# A minibinder at the strands and loops of a transthyretin/hydroxyisourate hydrolase domain

## The starting interface

The starting design was a 73-residue minibinder that, as modelled, laid its third and fourth strands against a transthyretin/hydroxyisourate hydrolase domain-containing protein from Pseudomonadota. Every structure and every judgement about binding described here was computed, and none was measured.

Target sequence: MATVSSHILNAVDGTHAAGVAVRLINLGTGETLFDTMTDAGGRLKEVVSRIDRDAEYELTFDVGAYWVARGIAPRMREIVLRFGMPDDDGTYHSPIIASPNGYSVWTSE

Starting binder sequence: GSIEVRAERDGDDLDIWVTFSRLQSPNARFVVFVFKGDEPDGVSRLERIGNSNTYRATVEFEGDKFTIQVLVK

In silico complex, binder last:
């Protein structure tokens, strides 16, 4: 089982971005592994099973809906990360500092 | 102009002070990020202390090593 996680920090008001919709899709099969939201601390942590080590996965953050709910019209509606999970017991953490028209993403071990 | 950044640990919190070389607009907003290694982990809005050129935030942070970035808009 692998762990997919993130932490979204709002660069506009200095808060943790709660309620950002996040989904993970196996691009080879089209299967949605999860479709959820960041918690009150702006965090996502999902344990997923049946990892295909040869598949490409797509992690999508709906930051557009998040900004619109806060009265901001961003140019960028989604942040999309595509990656493999060659270690089916691995941890795949991708924290984000998000602004309406820009973002920085990190990947860690 | 210049910025002085000071941080002190208080249990599971990190208290951060940012002093500007001159007074900033009352409408100015500043955000501080605390990094654990190379990754962001903490964030807070800086709040002006009275009418001074010093701003303060308290950020929950449990790591031993950290760096601080101040976002100035």
């Amino acid at each position: 089982m692998a762990t997919v996680s993130s932490h979204i920090l709002n660069a506009v008001d200095g808060t943790h971005a709660a309620g950002v919709a996040v989904r993970l899709i196996n691009l080879g099969t089209g299967e949605t592994l999860f479709d959820t939201m960041t918690d009150a601390g702006g965090r996502l942590k999902e344990v997923v099973s049946r990892i295909d080590r040869d598949a490409e996965y797509e992690l999508t953050f709906d930051v557009g809906a998040y900004w619109v709910a806060r009265g901001i019209a961003p140019r960028m509606r989604e942040i999309v990360l595509r990656f493999g999970m060659p270690d089916d017991d691995g941890t795949y953490h991708s924290p984000i500092i998000a602004s309406p028209n820009g973002y920085s993403v990190w990947t860690s071990e | 102009g210049s910025i002085e950044v000071r941080a002190e640990r208080d249990g599971d919190d990190l208290d951060i002070w940012v002093t500007f070389s001159r007074l900033q607009s009352p409408n100015a907003r500043f955000v501080v990020f605390v990094f654990k290694g190379d990754e962001p982990d903490g964030v807070s809005r800086l709040e002006r202390i009275g009418n001074s050129n010093t701003y303060r935030a308290t950020v929950e942070f449990e790591g031993d090593k950290f760096t601080i970035q101040v976002l100035v808009k």

From the binder's third strand, Val31 rested on target Gly14, Phe33 on target Leu9, Ala11 and Ile97, and Phe35 on target Ile97 and Trp106. In the following loop, binder Asp38 made a backbone hydrogen bond with target Trp106.

On the binder's fourth strand, Glu39 lay against target Pro95 and hydrogen-bonded to target Ser108, while Pro40 nestled among target Leu9, Pro95, Ile97 and Trp106. Binder Asp41 formed a salt bridge with target Arg43, and binder Val43 covered target Leu9, Gly14, Thr15 and His16. From the sixth strand, binder Leu71 reached target Ala11.

Each variant was made from, and compared with, the best design up to that point, called the baseline.

## The third strand and the loop beside target Trp106

The first variant combined F33L, D38V and E39L and was a far poorer predicted binder. It could not be docked with confidence, so only the former contacts offered clues. Leucine removed the binder's broad ring from target Leu9, Ala11 and Ile97, while the other replacements put nonpolar groups at the binder positions that had hydrogen-bonded to target Trp106 and Ser108.

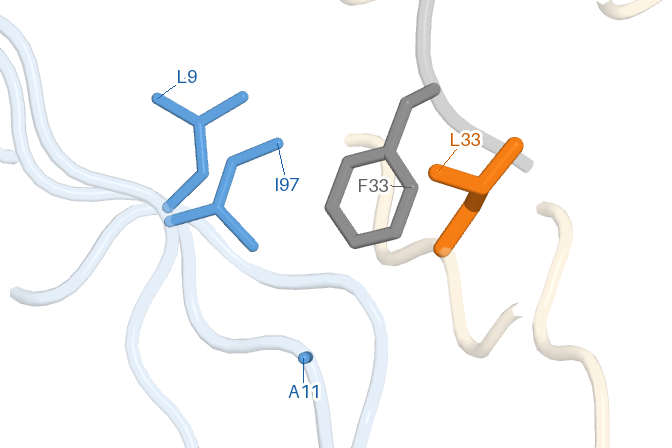
F33L laid onto the baseline pose, with the old side chain in gray, the new one in orange and target Leu9, Ala11 and Ile97 in blue. The close-ups each come from a single predicted structure, whose polar contacts are dashed; the text counts only contacts that most of the models share.

Pairing F35L with V43D brought a large predicted loss and left the binding mode uncertain. Binder Phe35 had covered target Ile97 and Trp106, and Val43 had lain against target Leu9 and Gly14 to His16. A smaller side chain might have loosened the first patch, and burying a carboxylate in the second would probably have been costly.

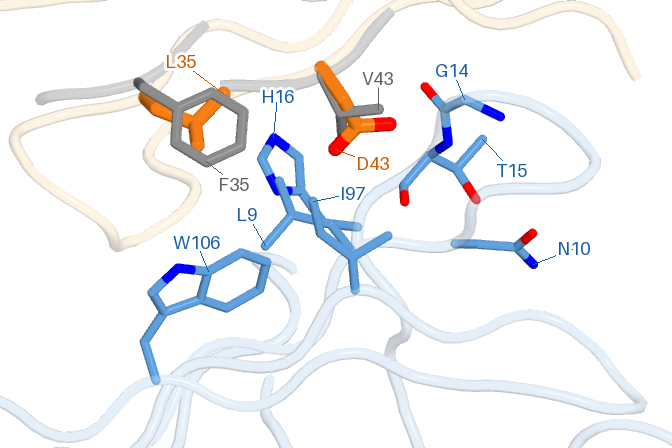
V43D and F35L superimposed on the baseline pose near target Leu9, Gly14, Thr15, His16, Ile97 and Trp106.

D38Y together with D41H was predicted to be severely damaging, and no reliable complex emerged. Histidine lacked the negative charge with which binder Asp41 had engaged target Arg43. The bond from binder Asp38 to target Trp106 involved backbone, so any harm from tyrosine may have come through its bulk or a changed loop shape.

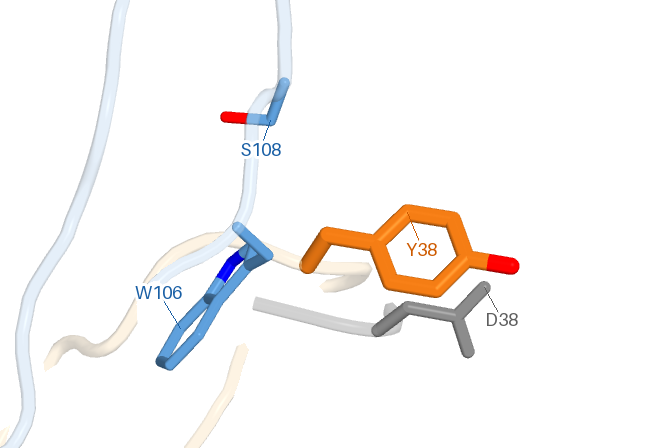
D38Y beside target Trp106 and Ser108.

## Along the fourth strand

A variant carrying E39L and R45A was a better predicted binder and became the baseline. Binder Leu39 gave up glutamate's hydrogen bond to target Ser108, but kept the contact with target Pro95 and added one with Trp106. Those rings plausibly suited a nonpolar partner. Binder Ala45 only grazed target Asp13 and Gly14, as arginine had, although its share of the gain could not be separated. The result also suggested that F33L or D38V had been the trouble in the first variant.

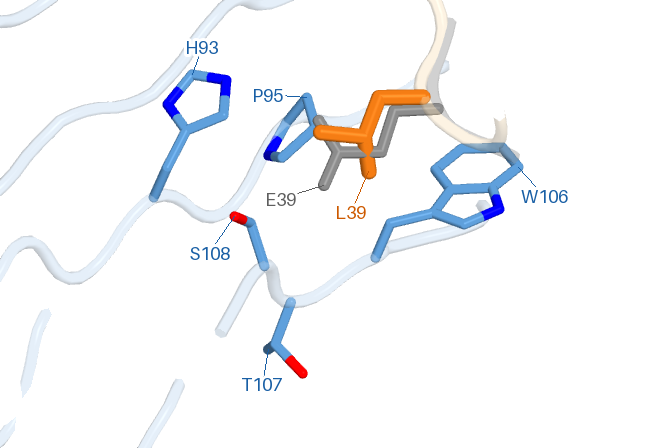
E39L among target His93, Pro95, Trp106, Thr107 and Ser108.

V43A and A45P were together expected to reduce affinity sharply, with no dependable placement on the target. Alanine offered less surface to target Leu9 and Gly14 to His16 than binder Val43 had. Binder position 45 contributed little contact, but proline lacks a backbone amide hydrogen and could have distorted the strand.

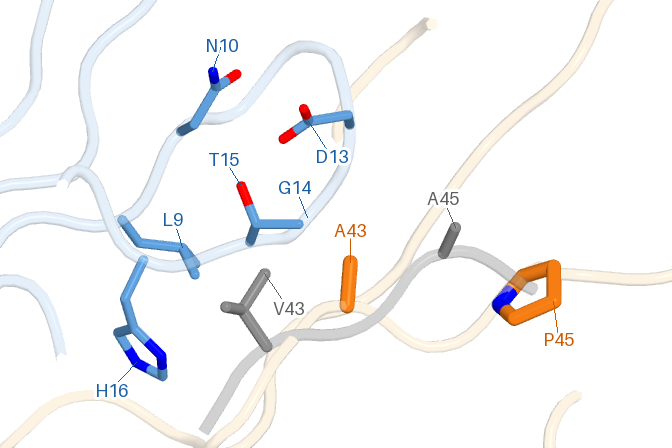
V43A and A45P opposite target Leu9 and the stretch from Asp13 to His16.

The combination of L39V, D41L and V43T gave a predicted loss. Binder Val39 only skimmed target Pro95 and Ser108 and no longer leaned on Trp106. Binder Leu41 traded the salt bridge for glancing contact with target His7, His16 and Arg43, while Thr43, shaped much like valine, kept the same neighbours. Elsewhere, binder Val31 gained contact with target Asp13 and Pro40 lost it with target Leu9. The shorter reach at 39 and the missing charge at 41 were the likeliest costs.

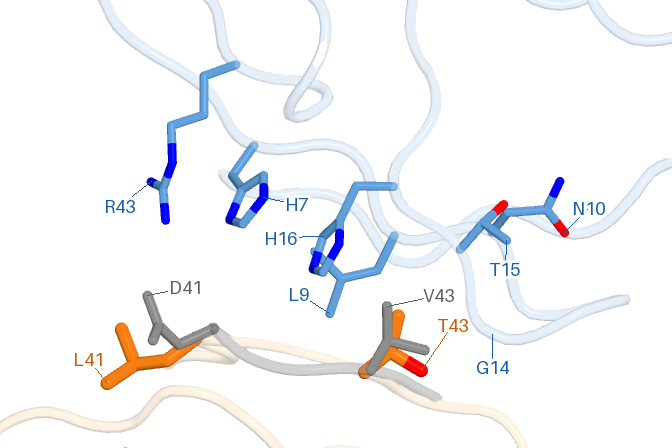
V43T and D41L near target His7, Leu9, Gly14, Thr15, His16 and Arg43.

## Around target Leu9 and the Ala11 loop

With F33T, L39Q and L71M, the design was a much poorer predicted binder whose position remained unresolved. Small, polar threonine probably could not replace binder Phe33 against target Leu9, Ala11 and Ile97. Glutamine also restored polarity beside target Pro95 and Trp106, and methionine made the binder's contact with target Ala11 more flexible.

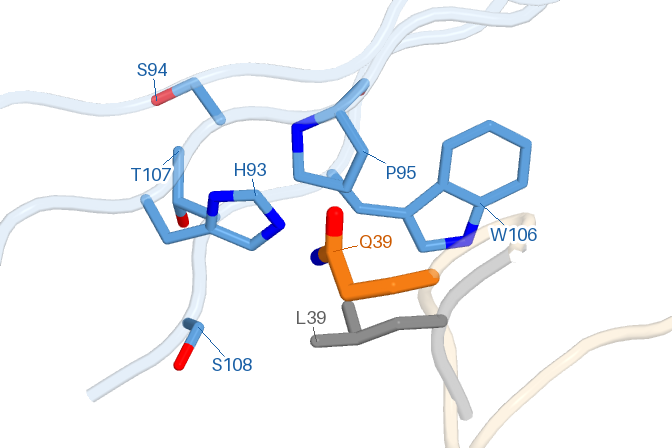
L39Q placed on the baseline pose near target Pro95, Trp106 and Ser108.

Introducing G42D and E62K led to a large predicted loss, without a trustworthy pose. Binder Gly42 had just brushed target Leu9, and Glu62, in a loop, had no lasting contact with the target. Glycine may have allowed a close approach or a backbone shape that aspartate did not, though the charge reversal at 62 could also have mattered.

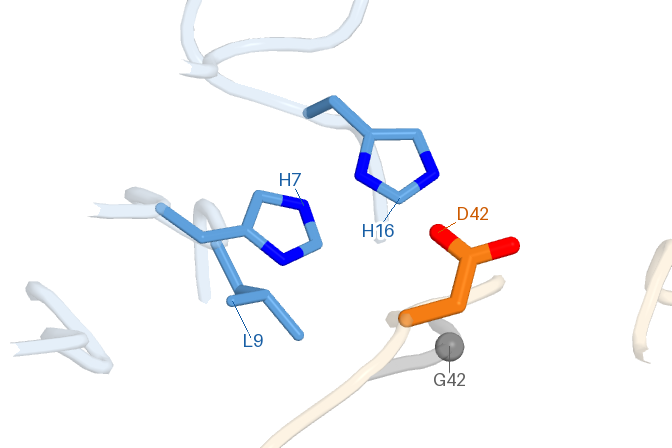
G42D overlaid on the baseline pose by target His7, Leu9 and His16.

The V31Y and G42F variant was predicted to be highly damaging, and its docking was uncertain. It put aromatic rings where compact binder residues had faced target Gly14 and Leu9. Crowding was a reasonable inference, and two very different side chains at position 42 had now accompanied large predicted losses.

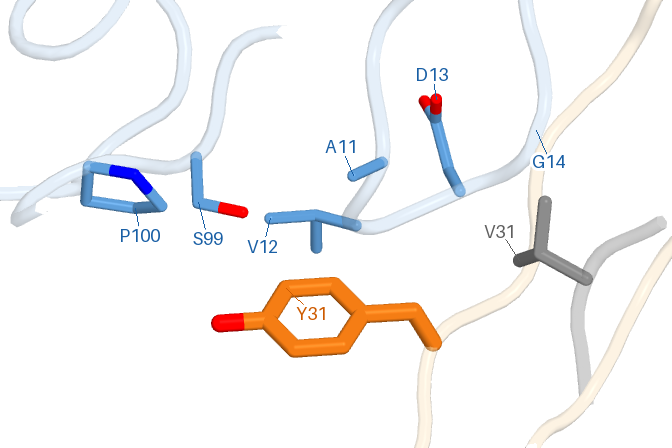
V31Y set on the baseline pose beside target Ala11, Val12, Asp13 and Gly14.

S44G combined with K73N was expected to enhance affinity, and both replacements entered the baseline. The contacts did not explain the gain. Binder Gly44 touched target Gly14 as lightly as serine had. At the binder's C-terminus, Lys73 had hydrogen-bonded to the backbone of target Ala11 and Val12, whereas Asn73 merely brushed them.

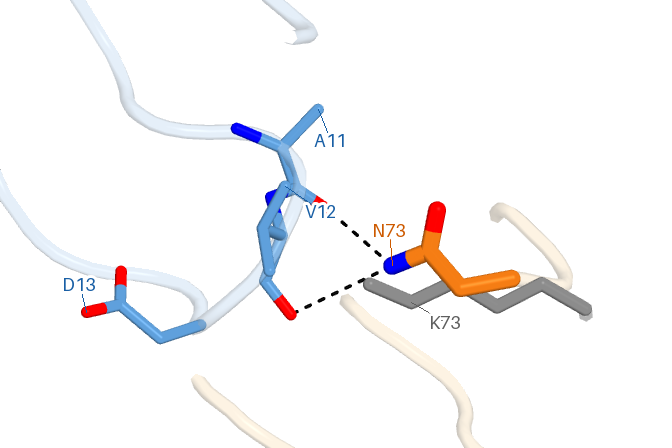
K73N next to target Ala11, Val12 and Asp13.

F33W, L39F and D41H together produced a steep predicted loss and no convincing complex. Tryptophan may have overfilled the space by target Leu9, Ala11 and Ile97. Phenylalanine added bulk where binder Leu39 now lay on target Pro95, Trp106 and Ser108, and histidine again removed the acidic partner of target Arg43.

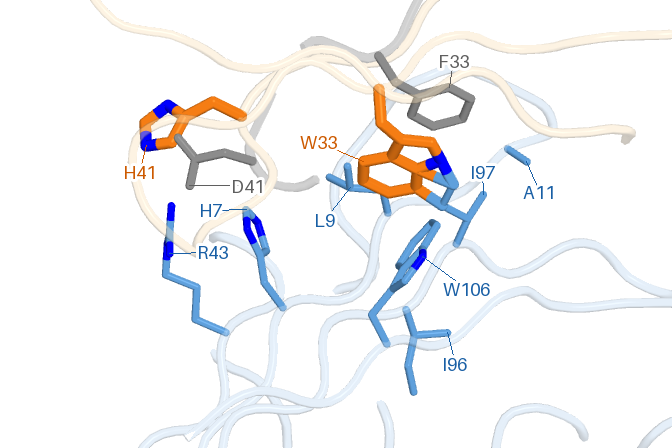
F33W and D41H with target His7, Leu9, Ala11, Arg43, Ile97 and Trp106.

A variant bearing F33M, P40R and N73Y was a far poorer predicted binder and could not be positioned reliably. Arginine brought a long, charged chain to the hydrophobic site that binder Pro40 had occupied among target Leu9, Pro95, Ile97 and Trp106, which seemed a poor match. Methionine removed the binder's ring from the adjoining patch, and tyrosine enlarged a light contact with target Ala11 and Val12.

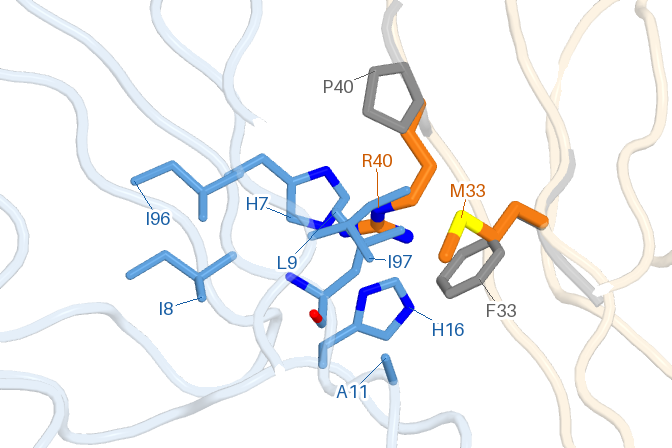
P40R and F33M mapped onto the baseline pose near target Leu9, Ala11, His16 and Ile97.

## The margins of the site and target Arg43

The replacements L23E and K36E were expected to reduce affinity greatly, leaving no well-defined pose. Neither binder Leu23, in a loop, nor Lys36, on the third strand, had touched the target consistently, so lost contacts were no explanation. An effect on the binder's fold or overall charge was possible.

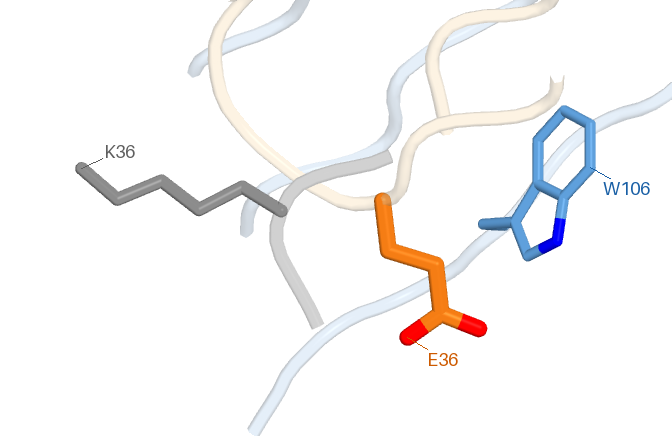
K36E laid onto the baseline pose near target Trp106.

L39M with D41Q was a poorer predicted binder. Binder Met39 retained target Pro95, Trp106 and Ser108 as neighbours and added Thr107. Binder Gln41, however, only skirted target His7, Leu9 and Arg43. Because a neutral amide cannot form a salt bridge, the loss of that pairing was the more evident explanation.

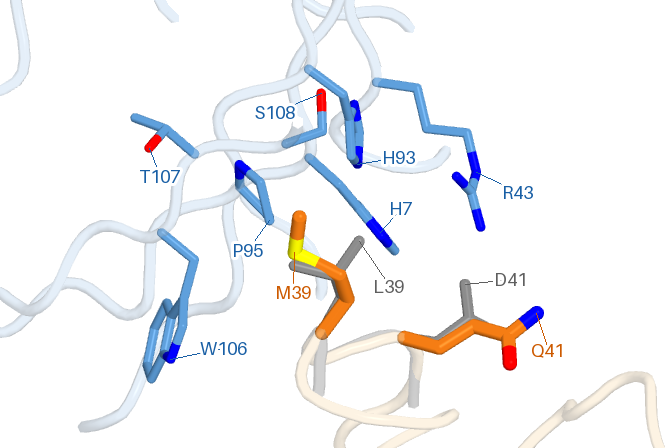
L39M and D41Q with target His7, Arg43, Pro95, Trp106, Thr107 and Ser108.

Combining F33Y and D38S was predicted to be strongly damaging, and the arrangement of the complex was unclear. Tyrosine added a hydroxyl to the binder ring facing nonpolar target Leu9, Ala11 and Ile97, where it may have lacked room or a partner. Binder Asp38 by now made only slight contact with target Trp106, but might still have shaped its loop.

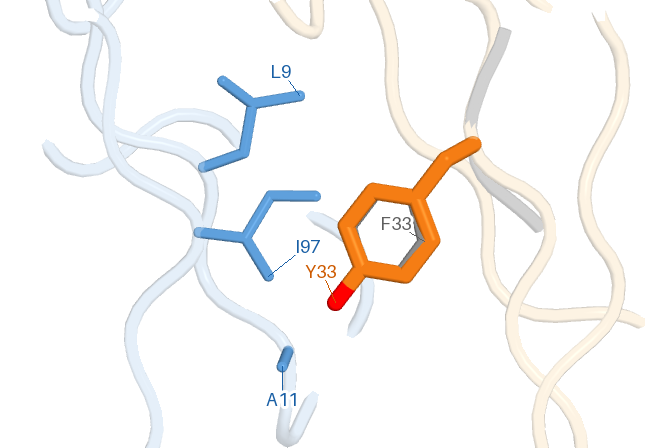
F33Y superimposed on the baseline pose against target Leu9, Ala11 and Ile97.

For V31D with D38E, the predicted loss was large and no pose was secure. Aspartate replaced binder Val31's nonpolar contact with target Gly14 by a charge near target Asp13, perhaps causing repulsion. Glutamate kept the charge at binder position 38 while lengthening the side chain beside target Trp106.

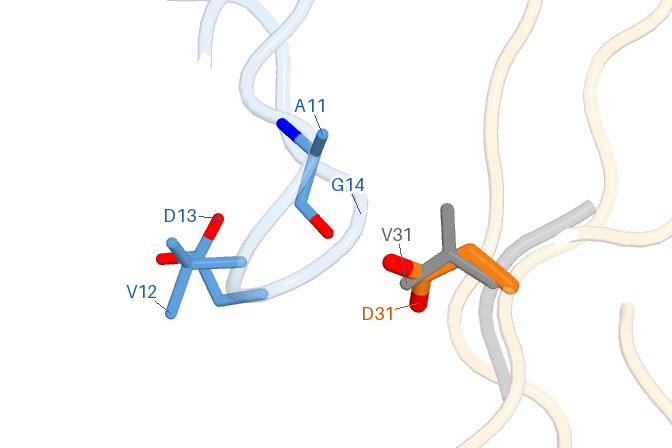
V31D overlaid on the baseline pose by target Ala11, Val12, Asp13 and Gly14.

V31I and D41Y were jointly expected to reduce affinity. Binder Ile31 extended its contact from target Gly14 to Val12 and Asp13. Binder Tyr41 replaced the salt bridge with faint contacts to target His7, Leu9, His16 and Arg43, and Pro40 drew away from target Leu9. The wider contact at 31 apparently did not compensate for these changes.

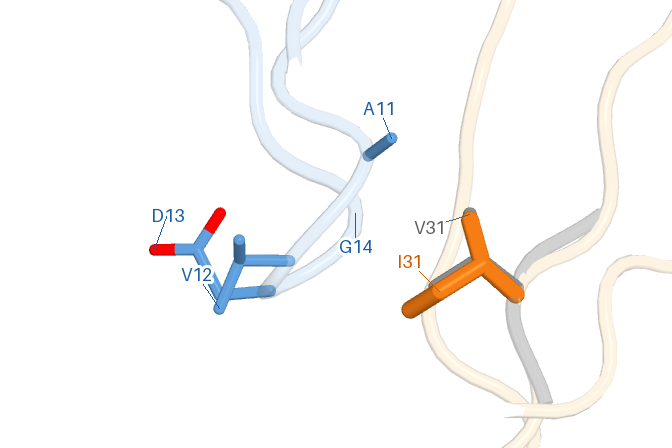
V31I alongside target Ala11, Val12, Asp13 and Gly14.

The variant with G1S, G37D and D41E was predicted to be advantageous and became the baseline. Binder Glu41 preserved the salt bridge with target Arg43, and its extra methylene may have eased the geometry. Binder Ser1 and Asp37, both in loops, made no persistent target contact, and Leu39 ceased to rest on target Pro95. With no new contact to account for it, the gain could not be assigned to one replacement.

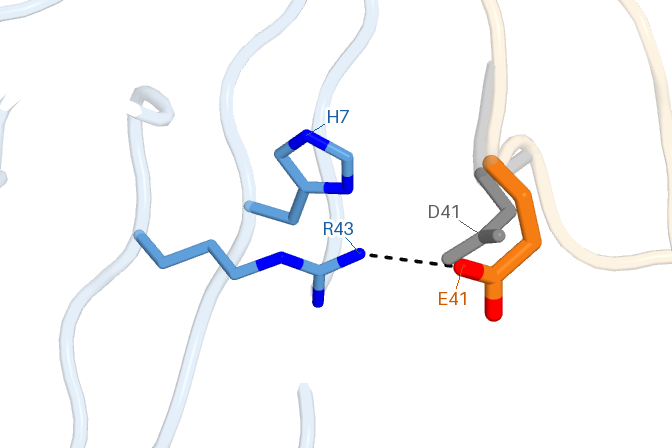
D41E with target His7 and Arg43.

## The resulting interface

The best design carried G1S, G37D, E39L, D41E, S44G, R45A and K73N. It was a far better predicted binder than the starting design, with a confidently modelled interface. In that model, binder Phe35 rested on target Trp106 without Ile97, and binder Asn73 hydrogen-bonded to the backbone of target Ala11.

Final binder sequence: SSIEVRAERDGDDLDIWVTFSRLQSPNARFVVFVFKDDLPEGVGALERIGNSNTYRATVEFEGDKFTIQVLVN

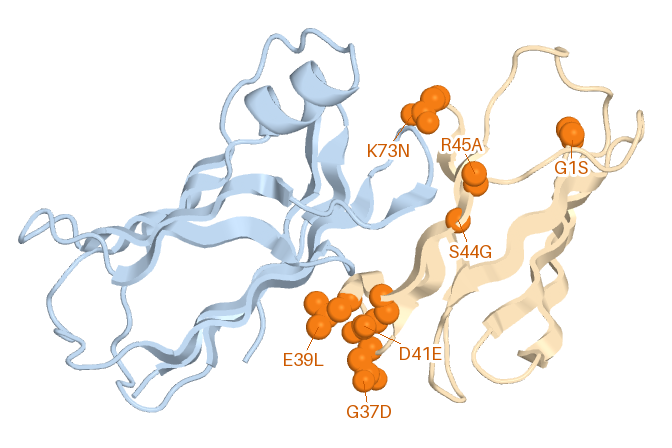
The whole final complex, with the target in pale blue, the binder in pale orange and side chains that differ from the start as orange spheres.

Since every variant changed several residues, the preferences at individual positions remained inferences. The predictions favored a closely fitted nonpolar surface over target Leu9, Ala11, Pro95, Ile97 and Trp106, supplied by binder Phe33, Phe35, Pro40 and Leu71, with leucine at 39 against target Trp106 and Ser108. They favored compact valines at binder positions 31 and 43, facing the target's Gly14 region, and glycine at 42. Opposite target Arg43 they favored an acid at binder position 41, whether aspartate or, as in the best design, glutamate.

The predictions argued against exchanging Phe33 for smaller, larger or more polar residues, placing charge at binder positions 31, 40, 42 or 43, adding rings at 31 or 42, and putting proline at 45. They also disfavored giving up the salt bridge for a neutral side chain, and counselled caution at binder Asp38, where every replacement accompanied a large predicted loss.